Mutating a nanobody against a stress-response A/B barrel protein

Target, a stress-response A/B barrel domain-containing protein from Betaproteobacteria: MFVHLVLIRLKTGITRADPRVPAWEAKFAALKHECAGIVRFECGWNVTDRPIAYDFGIDMAFATHADLVAYGPHPAHQEVVALLREIAEWVICDYEAPDA

Starting nanobody (VHH): EVQLVESGGGLVQPGGSLRLSCAASGRGFSTLDMAWFRQAPGQEREFVAGILWRNDTTLYADSVRGRFTNSRDNSKNTLYLQMNSLRAEDTAVYYCAAGYLESESEIYDPEWMAYWGQGTLVTVSS

The predicted pose of the binder on its target:
Amino acid sequence: MFVHLVLIRLKTGITRADPRVPAWEAKFAALKHECAGIVRFECGWNVTDRPIAYDFGIDMAFATHADLVAYGPHPAHQEVVALLREIAEWVICDYEAPDA
Amino acid sequence: EVQLVESGGGLVQPGGSLRLSCAASGRGFSTLDMAWFRQAPGQEREFVAGILWRNDTTLYADSVRGRFTNSRDNSKNTLYLQMNSLRAEDTAVYYCAAGYLESESEIYDPEWMAYWGQGTLVTVSS
């Protein structure tokens, strides 16, 4: 399987009270029903008070490499990224893991 | 959804110039990452030039740097490629591409681009 890890940090001055944050969350959550090949869909807000911690974590996995690549330009995912660009920055690690 | 339509291709002699246009329809033109790719017969599609959404940073393939200028006009929802000092090796079908990319490095790879035009042919021939 192909793991897609994302660490998200809200931009300076943006908090979860900003209405764009829950709007993004709702669109992101819908992806698990709109995109093909998803075999794991886990995420959550940071719960620690550490200077190095990011604000939100995504742990997704796809059945095939083709499913991971197709996720990028998928129209539903594109809408999610368009919203995320306004409120956050992020880093990604994509790697292959044994099938569960 | 974004639709892209290229124009401005044609036959030109070596050393000549052409300006390609890519008209975009839909909302959010100024918030898209946009690029030009080209494909010569028997070759894979290759990156030519790009414009990043965040700061309008322009990027160029080494083979076209200094000869081609990529720009956009948000009031007309149009991306332009000014091609000067054209060479025979510039002969290709030129494609406009766009997307909301997760990483700036994705602009170089056609697999990450969400929206594509149908292409415009540029022929450089003596």

The site on the target comprises Val69, Tyr71, His77, Gln78, Glu79, Val81, Ala82 and Arg85 in helices, His4, Val6, Glu89, Trp90 and Ile92 in strands, and Pro73 in a loop. All structures and outcomes here come from computational prediction, and none is measured.

Each step mutates the incumbent, the best design so far, and is compared with it. Mutations are always in the binder, and target residues are marked as such. Numbering is sequential along each chain and follows no antibody scheme.

1. The step p.Trp112Phe/p.Met113Phe puts phenylalanine at adjacent CDR3 positions. The starting design has no reliable placement on the target, so neither old residue has contacts to report. Predicted affinity falls, and the starting design remains the incumbent. The mutant cannot be placed reliably either, which leaves no way to tell whether the smaller ring at 112 or the stiffer side chain at 113 is responsible.

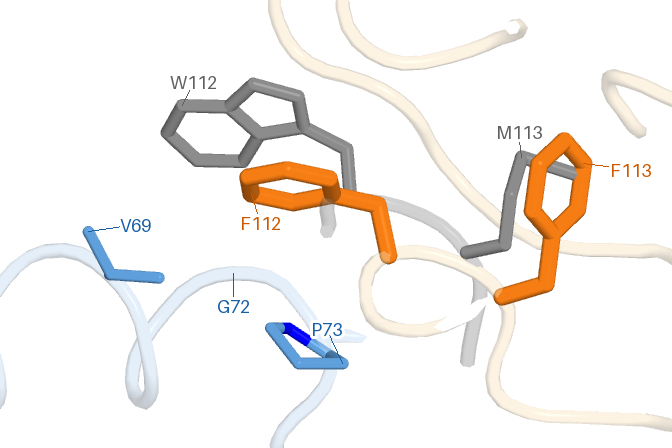
Binder p.Trp112Phe/p.Met113Phe near target Val69, Gly72 and Pro73, with old side chains gray, new ones orange and target residues blue, as in all close-ups. Throughout, dashed lines are the polar contacts of just the one model drawn; a bond that most other predictions lack is treated as absent in the text.

2. In CDR3, p.Leu101Ile moves a side-chain branch closer to the backbone, at a position with no established partner. Predicted binding is about the same, and the mutation is not kept. Ile101 makes a backbone hydrogen bond to target Arg85. Such a bond needs no particular side chain, and the two isomers are alike in size and hydrophobicity, which may explain the indifference.

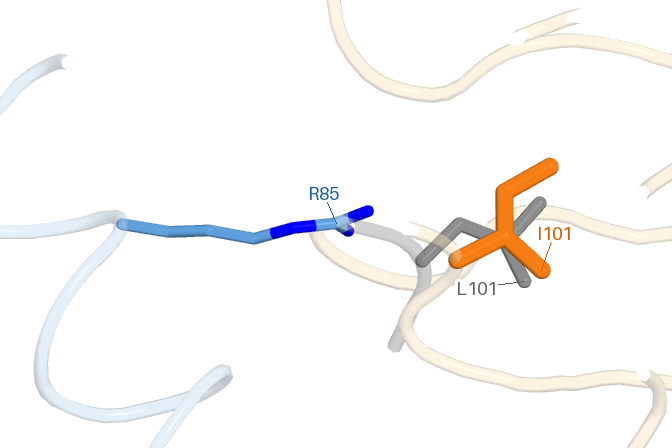
Binder p.Leu101Ile beside target Arg85.

3. The mutation p.Trp112Tyr exchanges the CDR3 indole, whose contacts are undetermined, for a smaller ring with a hydroxyl. It is expected neither to help nor to hurt, so Trp112 stays. The binding geometry is still uncertain, and the tie says little about which ring would suit a well-formed interface.

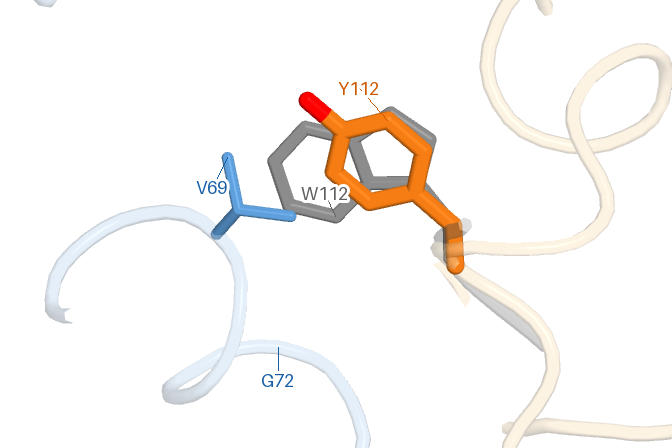
Binder p.Trp112Tyr with target Val69 and Gly72.

4. With p.Asp33Thr/p.Tyr100Gln, neutral polar residues replace an acid in CDR1 and an aromatic in CDR3, neither of which has dependable contacts. The pair underperforms in silico and is dropped. No trustworthy complex emerges to explain the result, and the two effects cannot be separated.

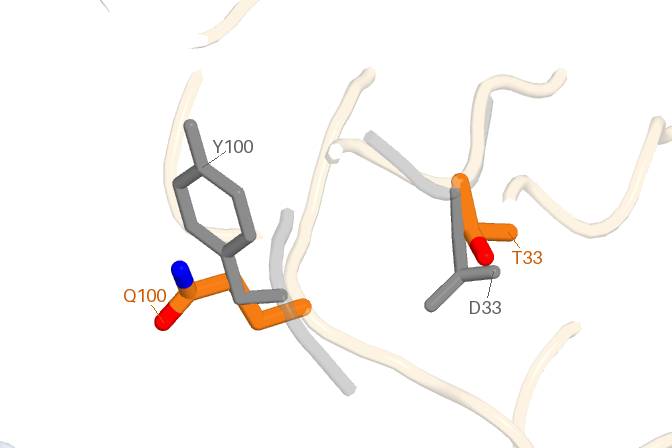
Binder p.Asp33Thr/p.Tyr100Gln, with the old binder superimposed on the new pose and no target residue near enough to draw.

5. The step p.Leu101Asp/p.Glu111Asp adds one acid to CDR3 and shortens another. What the old residues touch is unresolved. The result is a predicted loss, leaving the incumbent as it is. Charge at a formerly hydrophobic position could be costly, but the mutant has no settled orientation against which to check that idea, and either mutation may contribute.

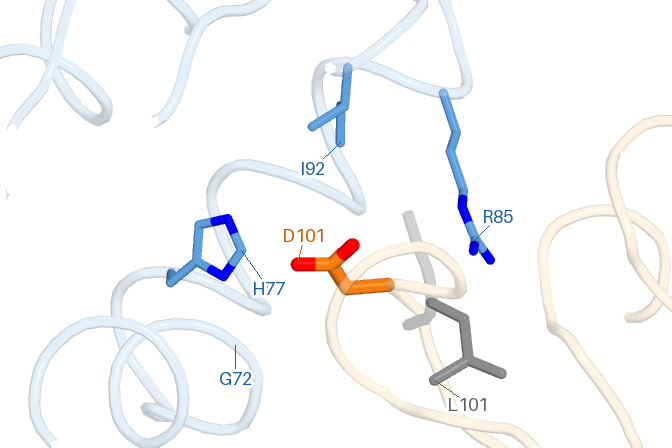
Binder p.Leu101Asp among target Gly72, His77, Arg85 and Ile92.

6. In CDR1, p.Asp33Asn removes a negative charge while nearly preserving shape. Asp33 has no assignable partner in the incumbent. The mutant is a poorer predicted binder and is set aside. Its contacts are also uncertain, but so conservative a swap suggests that the carboxylate itself matters, which would fit the threonine variant in step 4 as well.

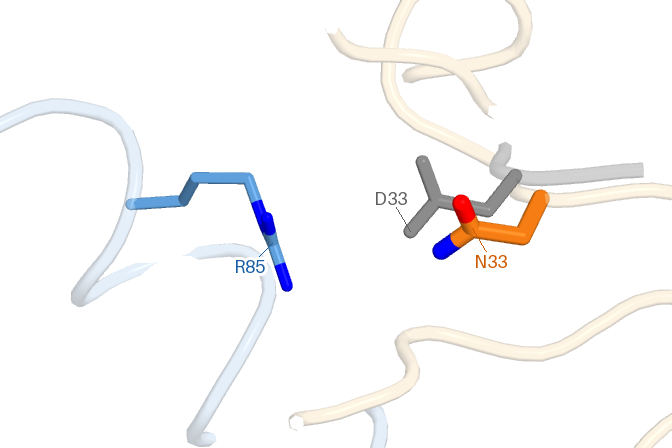
Binder p.Asp33Asn beside target Arg85.

7. The pair p.Met113Ser/p.Ala114Asn makes two nonpolar CDR3 residues polar, shrinking the first and enlarging the second. Neither has a defined position against the target. The change is expected to hurt and is not carried forward. The new complex is too uncertain for its contacts to supply a reason.

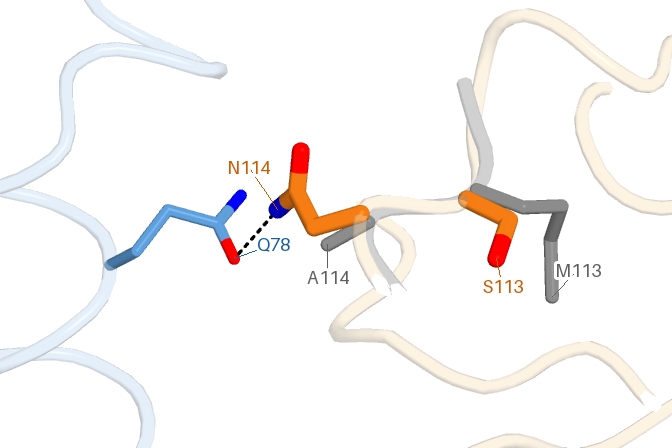
Binder p.Met113Ser/p.Ala114Asn near target Gln78, with the old binder superimposed on the new pose.

8. The mutation p.Gly99Arg installs a long, positive side chain near the start of CDR3, where the glycine has no known contacts. Predicted affinity falls, and Gly99 is retained. The mutant finds no convincing placement. The loop may need glycine's small size or backbone freedom, though this is an inference from chemistry alone.

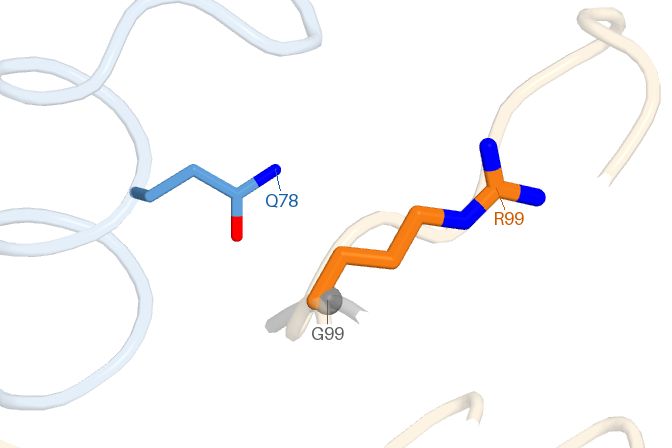
Binder p.Gly99Arg beside target Gln78.

9. One position along CDR3, p.Tyr100Leu trades an aromatic ring with unresolved contacts for a smaller aliphatic side chain. The predicted gain is large, and this design becomes the incumbent. The nanobody now takes a defined position, with Leu100 nestled against target Gln78, Val81, Ala82 and Arg85 and making a backbone hydrogen bond to target Gln78. These residues lie along one helix face, where small nonpolar groups are flanked by the carbon stems of polar side chains. Leucine probably fits this patch in a way that the longer, flat tyrosine cannot.

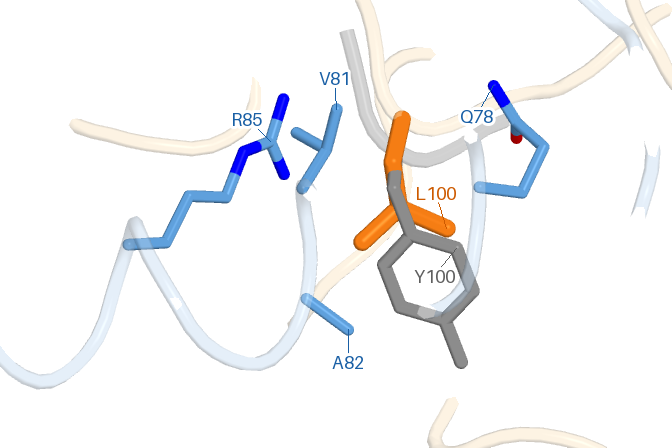
Binder p.Tyr100Leu with target Gln78, Val81, Ala82 and Arg85.

10. The step p.Glu102Trp/p.Ala114Val enlarges two CDR3 residues. Binder Glu102 lies against target His77, Trp90 and Ile92, with a backbone hydrogen bond to target Trp90, while binder Ala114 rests on target Pro73 and Gln78. Predicted affinity falls sharply, and both mutations are discarded. The complex is no longer well defined. Added bulk at positions already in contact may cause crowding, and losing the carboxylate may also matter, but neither mutation can be blamed individually.

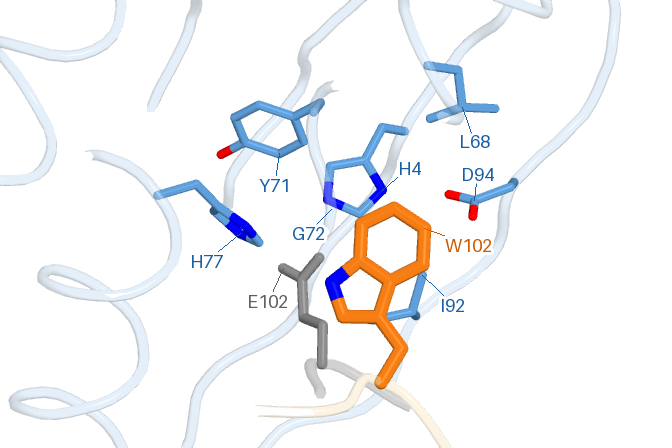
Binder p.Glu102Trp among target residues including His4, Tyr71, His77 and Ile92.

11. With p.Trp112Tyr/p.Tyr115Trp, two CDR3 aromatics trade identities. Binder Trp112 contacts target Val69 and Gly72, and binder Tyr115 grazes target Gln78. The mutant outperforms the incumbent in silico by a wide margin and replaces it. Tyr112 keeps the contact with target Val69, and Trp115 now sits firmly against target Gln78. The broader ring at 115 plausibly covers more of that glutamine. However, the tie for p.Trp112Tyr in step 3 comes from a design without Leu100, so the credit here belongs to the pair.

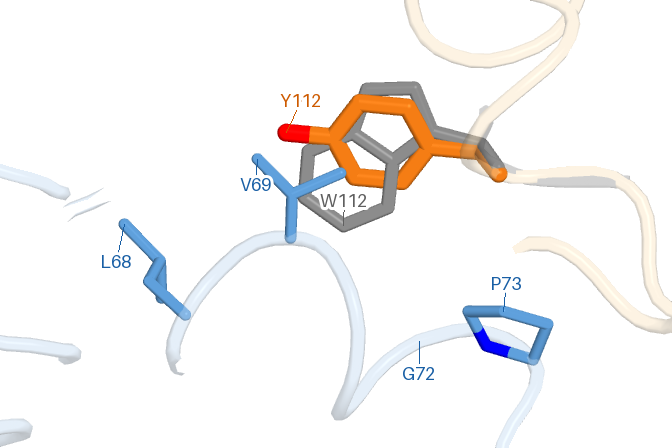
Binder p.Trp112Tyr with target Leu68, Val69, Gly72 and Pro73.

12. In CDR1, p.Arg27Glu reverses the charge of a residue that forms a salt bridge with target Glu79. The outcome is a predicted loss, so Arg27 stays. Glu27 has no lasting contact with the target. The missing ion pair is the likely cause, perhaps compounded by repulsion between the acids.

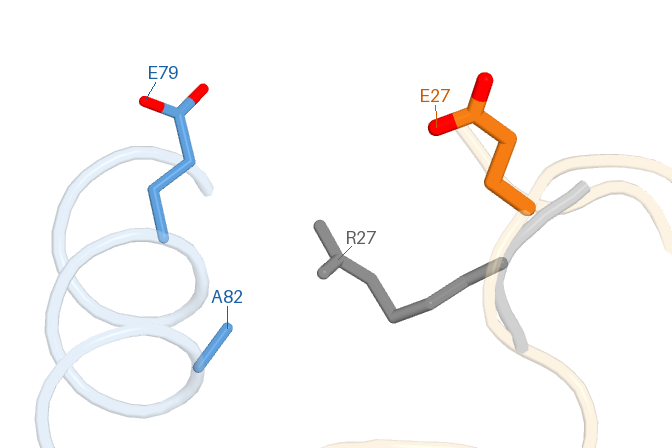
Binder p.Arg27Glu near target Glu79 and Ala82.

13. At the same position, p.Arg27Ser replaces the partner of target Glu79 with a small, neutral residue. This mutant is also a poorer predicted binder and is not kept. Ser27 finds no stable partner. Since serine brings no negative charge, loss of the salt bridge is the simplest explanation for both variants.

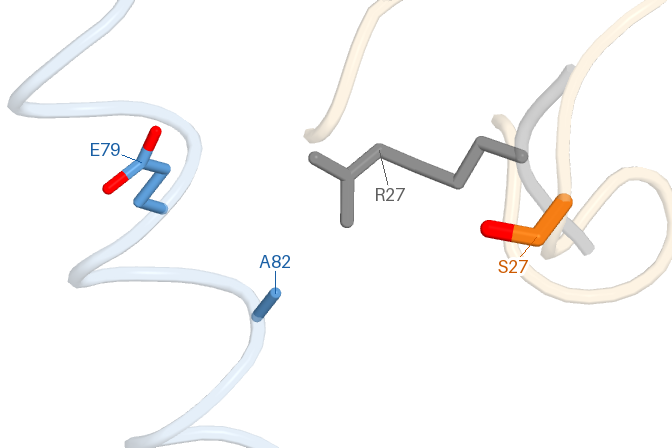
Binder p.Arg27Ser near target Glu79 and Ala82.

14. The mutation p.Gly99His adds an imidazole ring where the CDR3 glycine lightly brushes target Gln78. It underperforms severely in silico, and the incumbent stands. The nanobody loses its defined placement. Both arginine and histidine are now disfavored here, suggesting that a large side chain crowds the target helix or distorts the loop next to binder Leu100. Small replacements are untested.

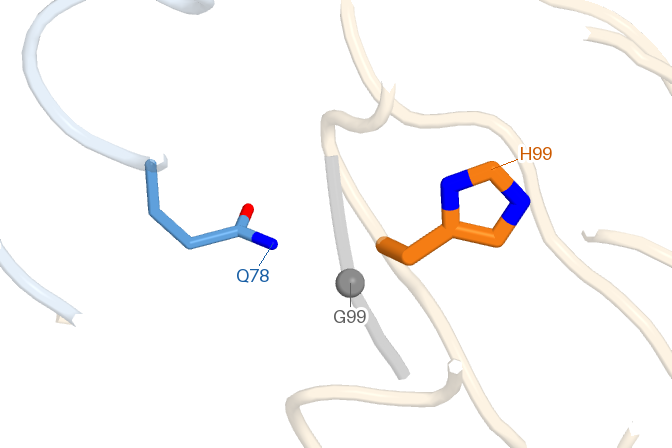
Binder p.Gly99His beside target Gln78.

15. With p.Leu100Lys, a long, charged side chain replaces the CDR3 leucine that rests on target Gln78, Val81, Ala82 and Arg85 and makes a backbone hydrogen bond to the first of these. A large predicted loss follows, and Leu100 is retained. No dependable binding mode survives. Lysine would probably have to bury its charge on a nonpolar patch beside the positive target Arg85. Taken with tyrosine, and less directly with glutamine in step 4, this points to a preference for a compact hydrophobic residue.

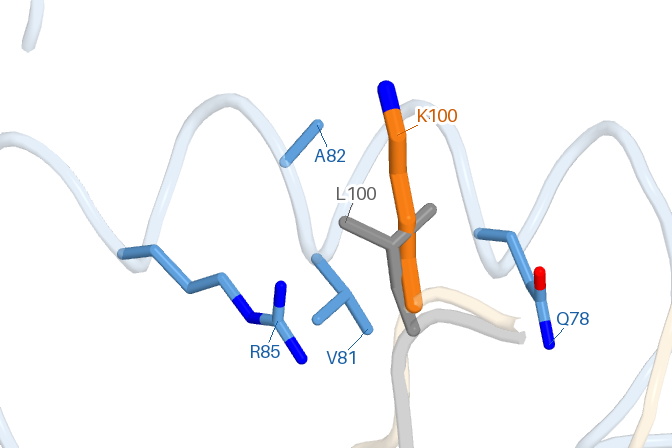
Binder p.Leu100Lys with target Gln78, Val81, Ala82 and Arg85.

16. In CDR2, p.Arg54Asn shortens and neutralizes a residue in glancing contact with target Glu89. Predicted affinity is essentially unchanged, and the incumbent keeps Arg54. Asn54 makes no persistent contact. Unlike binder Arg27, this arginine has no salt bridge to lose, so being near an acid apparently contributes little by itself.

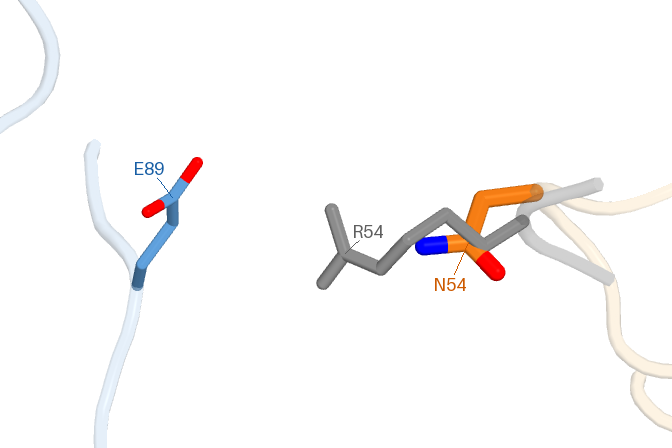
Binder p.Arg54Asn near target Glu89.

17. The step p.Thr31Lys/p.Tyr112Phe adds a positive charge to CDR1 and removes a hydroxyl from CDR3. Binder Thr31 has a backbone hydrogen bond to target Arg85, and binder Tyr112 leans on target Val69. Together the mutations are expected to hurt, and neither is adopted. Lys31 preserves the backbone bond and adds a salt bridge to target Glu86, whereas Phe112 only skims target Val69 and Pro73. Looser packing may outweigh the new ion pair, or the lysine may carry a cost of its own; this step cannot distinguish the two.

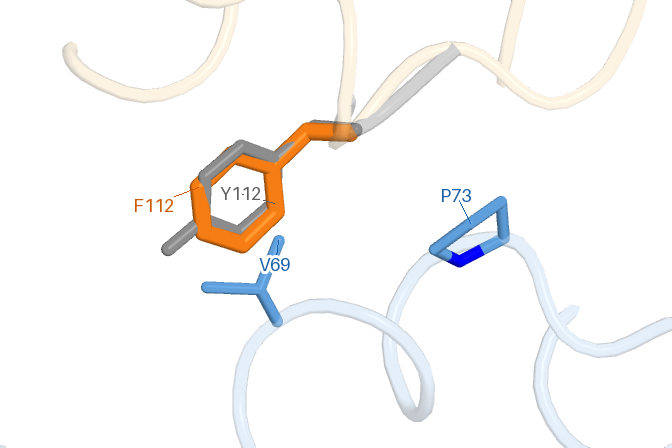
Binder p.Tyr112Phe with target Val69 and Pro73.

The best design overall is the incumbent from step 11, carrying p.Tyr100Leu/p.Trp112Tyr/p.Tyr115Trp. It is a far better predicted binder than the starting nanobody, and its interface is modelled with moderate confidence.

Final sequence: EVQLVESGGGLVQPGGSLRLSCAASGRGFSTLDMAWFRQAPGQEREFVAGILWRNDTTLYADSVRGRFTNSRDNSKNTLYLQMNSLRAEDTAVYYCAAGLLESESEIYDPEYMAWWGQGTLVTVSS

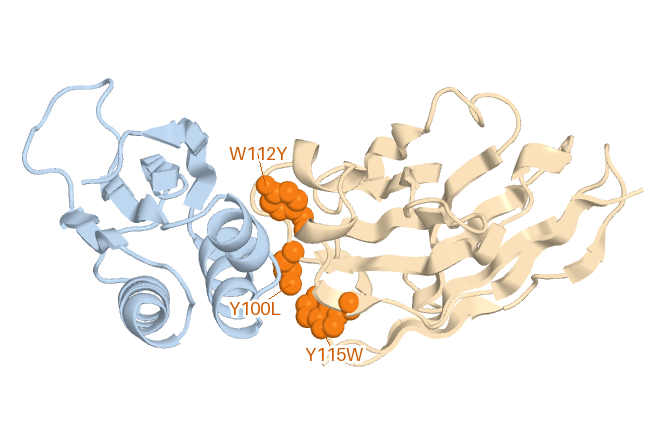
The whole final complex, with the target pale blue, the binder pale orange and side chains that differ from the start as orange spheres.

The predictions favor a binder that covers the target helix face from Gln78 to Arg85. The clearest preference is for a compact hydrophobic side chain, leucine, at binder position 100, with glycine just before it. Further along CDR3, tyrosine at 112 and tryptophan at 115 are favored as a pair, meeting target Val69 and Gln78 respectively.

Complementary charges in CDR1 border this patch. Binder Arg27 pairs with target Glu79, and in the final model binder Asp33 forms a salt bridge with target Arg85, which may explain the predicted losses in steps 4 and 6. Target Arg85 also lies against binder Trp53 and has backbone hydrogen bonds with binder Thr31 and Leu101.

Other contacts appear in the model without being tested singly. Binder Glu102 hydrogen-bonds to target His4 and His77 and lies against target Trp90 and Ile92, binder Glu111 meets target Val69, and the small binder Ala114 fits against target Pro73 and Gln78.

The predictions argue against large side chains at binder position 99, lysine or tyrosine at 100, and removing the charge at 27 or 33. They also disfavor enlarging 102 and 114 together, while position 54 tolerates asparagine. What they favor overall is close nonpolar packing on the helix, with a basic residue facing target Glu79 and an acidic one facing target Arg85.